A tyrosine on a strand of the target is the landmark of this site, with a phenylalanine and a valine nearby and charged residues on a neighbouring helix. The target is a bacterial elongation factor G-binding protein C-terminal treble-clef zinc-finger domain-containing protein, or possibly one domain of it.

Target sequence: MEYEERELILELFPGTSPDLLPIGEILYYRDEEGRVVILEKGPPELKLVLEPLPGSPATPQVCEACHRHLSGQAAGFFRHTVGGDPRHLRYLVLCQDTARCASHAPPGRLREILLRGILS

Starting minibinder, 63 residues: EEEEFEVEAADGVVFRIVYFRSPYGHAFALVLNDDGIIEVFDDRDPDAVVRRLRRFIRRRRRR

All structures and binding changes here are computed predictions, not measurements. Each trial makes substitutions in the binder and is compared with the reference, the best design so far. The first reference is the starting design, which has no reliably modelled position on the target.

In trial 1, the complex with E4L+V18F+L32Y is predicted to be looser than with the reference. The substitutions put a hydrophobic side chain on the binder's first strand and aromatic rings on its second and third. Neither design docks convincingly, so contacts cannot explain the decline.

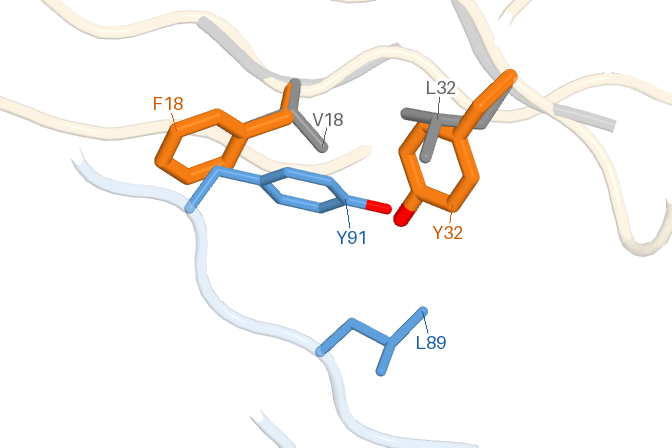
L32Y and V18F near target Leu89 and Tyr91, binders superposed, with old side chains gray, new ones orange and target residues blue. Dashes in these pictures mark polar contacts in a single prediction; the discussion ignores those that don't recur across predictions.

Trial 2, P23Y, is worth a look because it improves predicted binding. The binder now has a defined position: its loop residue Tyr23 lies against Arg109, Glu112 and Arg116 of the target's helix and hydrogen-bonds to Glu112 and Arg116, while its backbone bonds to target Glu64. Proline lacks both the reach and a backbone NH, which may explain the gain. This becomes the reference.

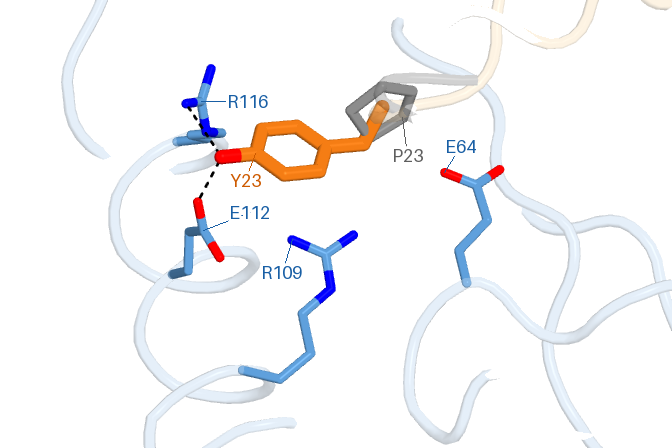
P23Y with target Glu64, Arg109, Glu112 and Arg116, binders superposed.

With F20H+S22G+Y23F in trial 3, predicted binding goes down sharply, and the binder can no longer be placed reliably. In the reference, binder Phe20 rests on target Phe77 and Tyr91, and binder Ser22 on target Glu64. A more polar ring or a flexible glycine could unsettle this arrangement, but neither is tested alone.

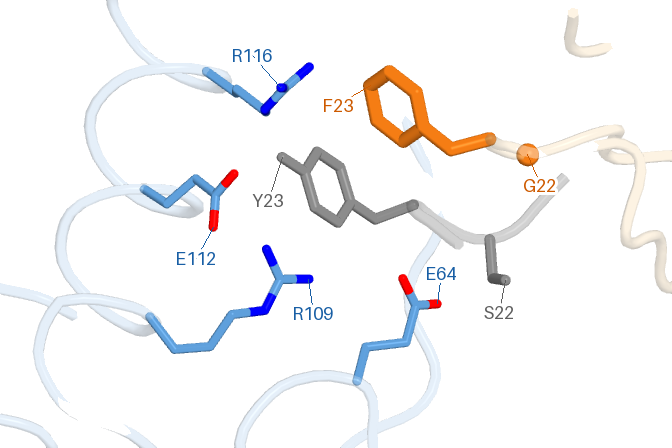
Y23F and S22G with target Glu64, Arg109, Glu112 and Arg116, binders superposed.

In trial 4, the complex with E2S+Y23F+D42N is expected to be tighter. Binder Phe23 gives up the hydroxyl's hydrogen bonds but keeps the helix packing and backbone bond, so the hydroxyl seems dispensable. Binder Ser2 retains contact with target Tyr91 and adds a hydrogen bond to the backbone of target Leu89. Binder Asn42, like the aspartate, only grazes target Thr59 and Gln61, while binder Ile37 newly meets target Leu53. All three substitutions are carried forward.

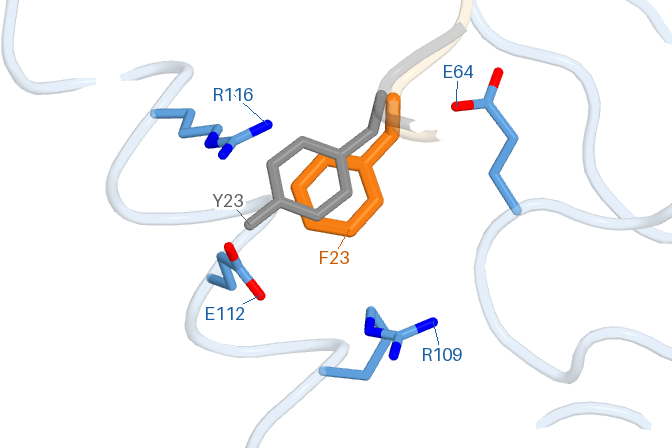
Y23F beside target Glu64, Arg109, Glu112 and Arg116.

Trial 5, F23E, is of interest because it impairs predicted binding. Binder Glu23 keeps the backbone bond and forms salt bridges with target Arg109 and Arg116, but loses the ring's packing and sits near the like charge of target Glu112. In this background, the costs apparently outweigh the bridges.

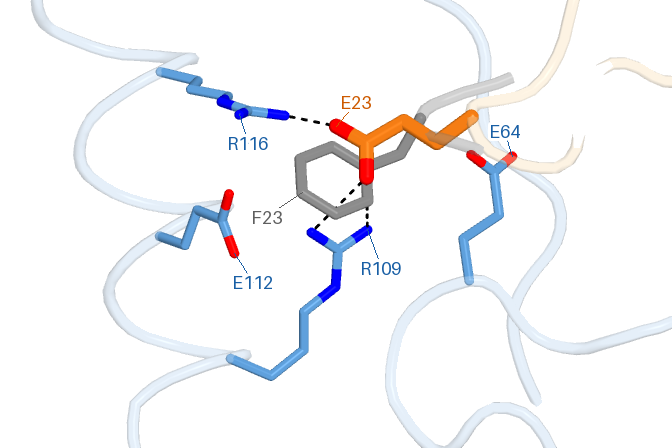
F23E beside target Glu64, Arg109, Glu112 and Arg116.

With F20Y+F28Y+N42F in trial 6, modelled binding goes down. Binder Tyr20 keeps target Tyr91 but loses Phe77, binder Tyr28 adds target Val93 to its Phe77 contact, and binder Phe42 merely brushes target Pro60 and Gln61. A large hydrophobic group with little to cover may be a poor bargain, though the cause is not isolated.

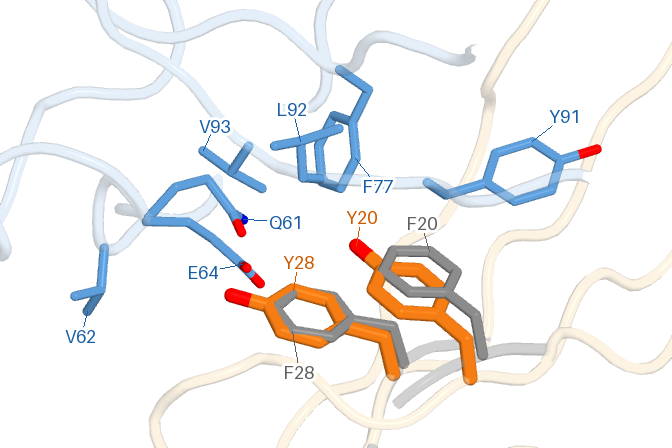
F20Y and F28Y among target Phe77, Tyr91, Val93 and their neighbours.

In trial 7, the complex with S22T+Y24T+N42L is predicted to be looser. Binder Tyr24 lies against target Glu64, His67 and Arg109 in the reference, hydrogen-bonding to His67 and Arg109; the shorter threonine reaches only target Val62. Adjacent binder Phe23 shifts, losing its backbone bond and its contact with target Arg116. Binder positions 22 and 42 stay marginal, so a rearranged loop is the likeliest explanation.

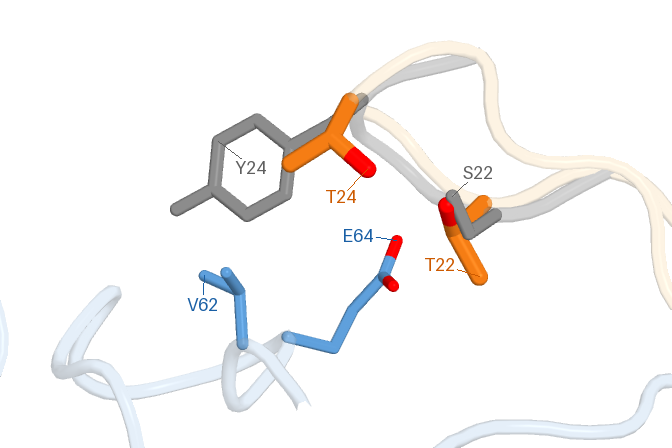
Y24T and S22T near target Val62 and Glu64, binders superposed.

Trial 8, F20Y+S22N+F23E, merits a look because it improves computed binding. Binder Glu23 again bridges to target Arg109 and Arg116 near Glu112, now also packing against Arg116, and binder Asn42 gains a hydrogen bond to target Gln61. Binder Tyr20 keeps only target Tyr91, and binder Asn22 skims target Glu64. The bonds involving the backbones of binder residue 23 and target Leu89 disappear, as does some binder Tyr24 packing. Since F23E alone is unfavorable, its effect seems to depend on its companions. This becomes the reference.

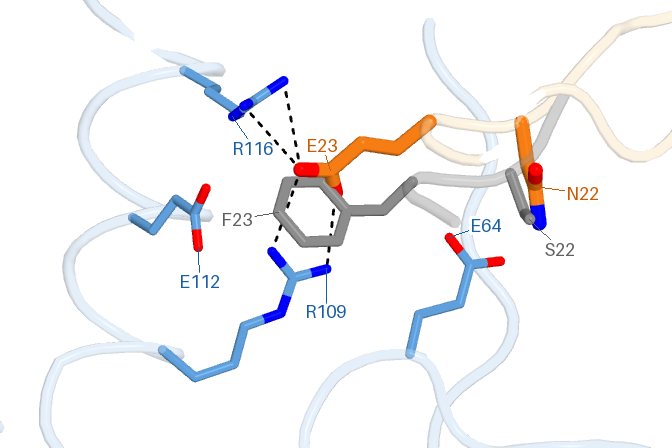
F23E and S22N beside target Glu64, Arg109, Glu112 and Arg116.

With R16M+V18M+N22V in trial 9, predicted binding drops steeply, and no dependable complex emerges. These second-strand substitutions remove a positive charge near target Arg79, replace a branched side chain on target Tyr91, and put a hydrophobic one near target Glu64. Any relief of repulsion is apparently outweighed.

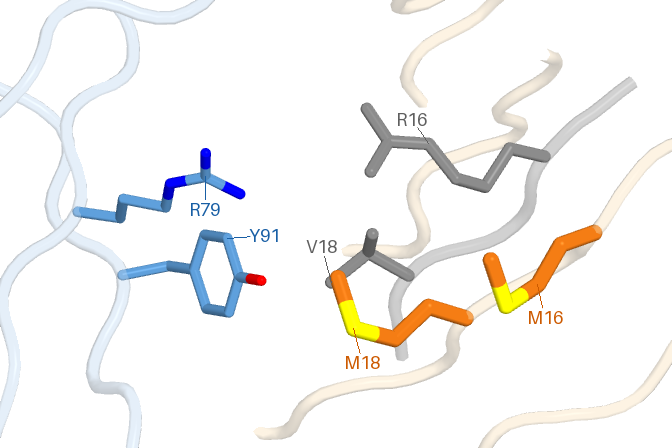
V18M and R16M near target Arg79 and Tyr91.

In trial 10, the complex with S2M+F28W+N42S is expected to be far looser. Binder Met2 adds target Leu89 to its Tyr91 contact, and binder Trp28 retains target Phe77 and Val93. Hydrogen bonds vanish between binder position 42 and target Gln61, and between binder Glu4 and target Tyr91. The bulkier side chains may disturb the fit, but the contacts do not settle why the loss is so large.

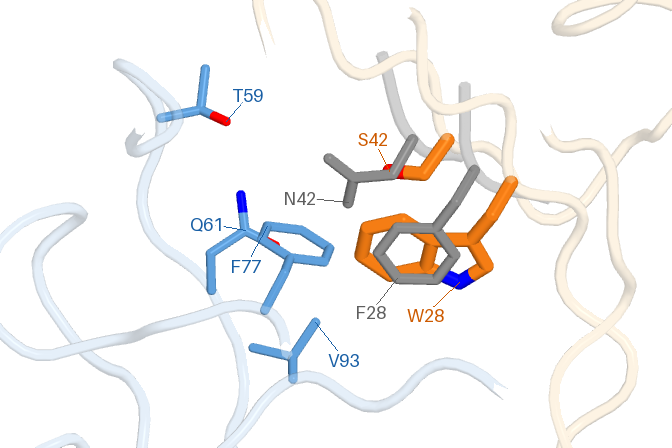
F28W and N42S with target Thr59, Gln61, Phe77 and Val93.

Trial 11, Y20L, is worth a look because it severely impairs predicted binding. Replacing the ring that rests on target Tyr91 is enough to leave the binder without a settled position. Leucine is hydrophobic too, so a flat aromatic surface probably matters here.

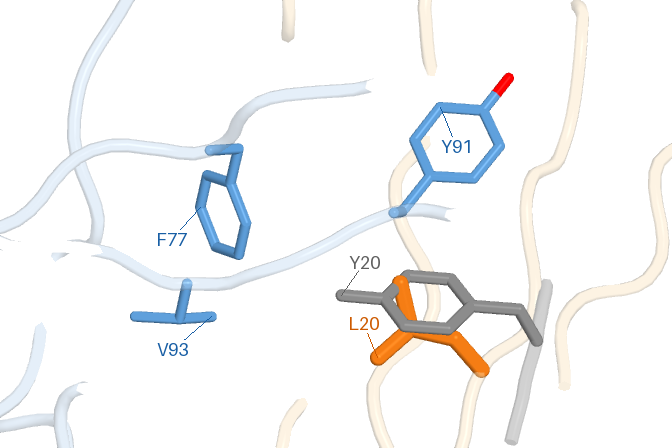
Y20L near target Phe77, Tyr91 and Val93.

With A9V+Y19I+N42S in trial 12, computed binding more or less stays put. Binder positions 9 and 19 make no lasting target contact before or after. Binder Ser42 gives up the hydrogen bond to target Gln61, suggesting that this bond contributes little. The reference stands.

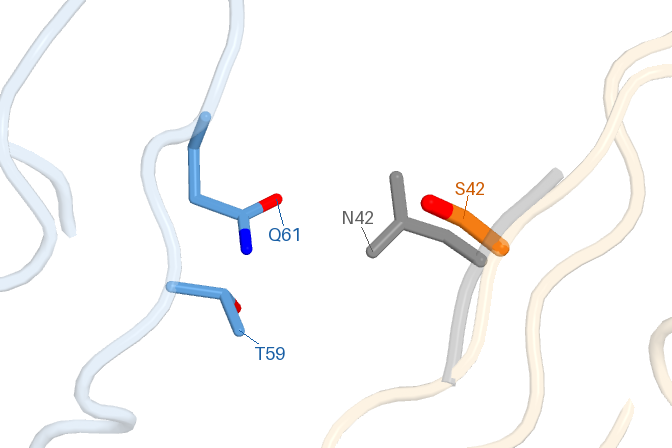
N42S near target Thr59 and Gln61.

In trial 13, the complex with V18M+Y20V+N42H is predicted to be much looser, and its geometry is uncertain. In the reference, binder Val18 and Tyr20 both lean on target Tyr91, and binder Asn42 bonds to target Gln61. Losing the ring is a plausible cause, given trial 11, though the other substitutions may contribute.

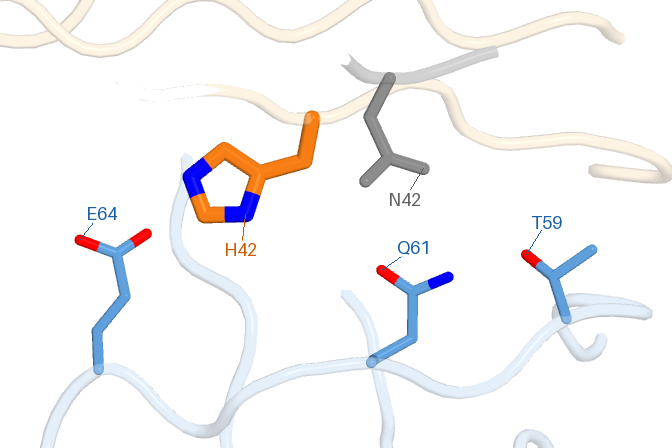
N42H near target Thr59, Gln61 and Glu64.

Trial 14, F28Y, is of interest because it hardly moves predicted binding. Either ring on the binder's third strand covers target Phe77 and Val93, so the hydroxyl seems tolerated without adding anything. The reference keeps Phe28.

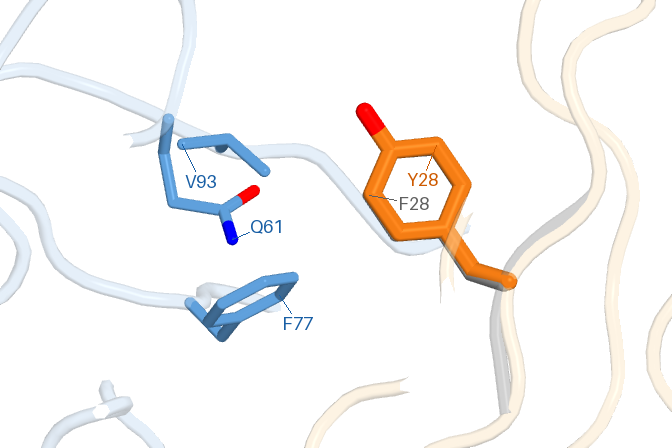
F28Y beside target Gln61, Phe77 and Val93.

With E1G+S2P+V18I in trial 15, modelled binding goes up. Binder Pro2 touches target Leu89 as well as Tyr91, binder Ile18 keeps the Tyr91 contact with a slightly larger branched side chain, and binder position 1 still has no stable partner. Fuller hydrophobic cover of this patch may account for the gain. The three substitutions enter the reference together.

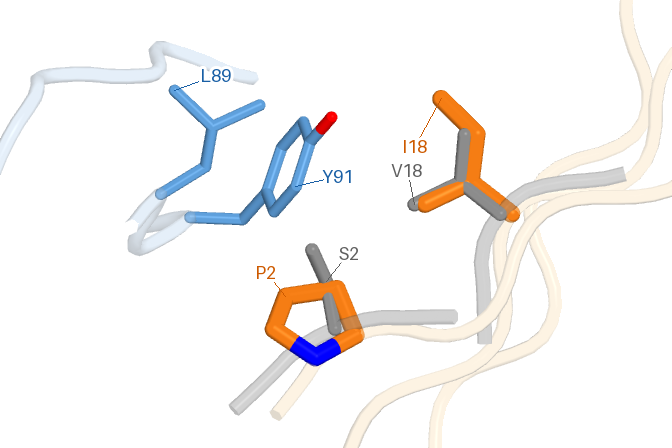
S2P and V18I beside target Leu89 and Tyr91.

In trial 16, the complex with Y20V is expected to be far looser. Valine replaces the ring on target Tyr91 and, as with leucine, the binder no longer docks convincingly. This again points to a need for an aromatic side chain.

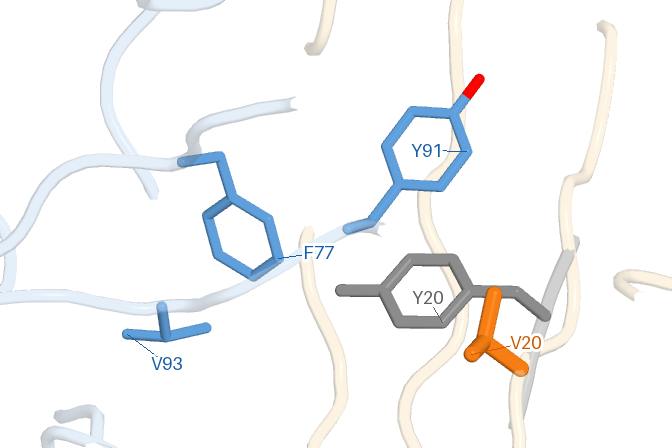
Y20V near target Phe77, Tyr91 and Val93.

The best design is that of trial 15, which differs from the start by E1G+E2P+V18I+F20Y+S22N+P23E+D42N. Its interface is modelled with confidence, and its predicted binding is far better than the starting design's.

Final sequence: GPEEFEVEAADGVVFRIIYYRNEYGHAFALVLNDDGIIEVFNDRDPDAVVRRLRRFIRRRRRR

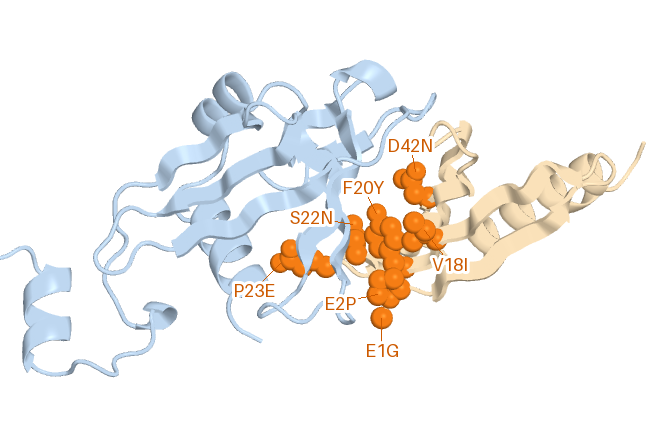
The whole final complex, target pale blue and binder pale orange, with side chains that differ from the start as orange spheres.

The predictions favor hydrophobic cover of the target's strands. Around target Tyr91 and Leu89, that means tyrosine or phenylalanine at binder position 20, supported by compact residues such as Ile18 and Pro2. Target Phe77 and Val93 take phenylalanine or tyrosine at binder position 28, with binder Leu30, Ile37 and Val40 also surrounding Phe77. At the target's helix, they favor an aromatic ring at binder position 23, or glutamate when accompanied by binder Tyr20 and Asn22, with binder Tyr24 hydrogen-bonding to target His67 and Arg109. The bond from binder Asn42 appears optional.

The clearest things to avoid in the binder are leucine or valine at position 20 and proline at 23. Methionine at 18, threonine at 24, tryptophan at 28 and large hydrophobic residues at 42 are also suspect, though they appear only alongside other substitutions.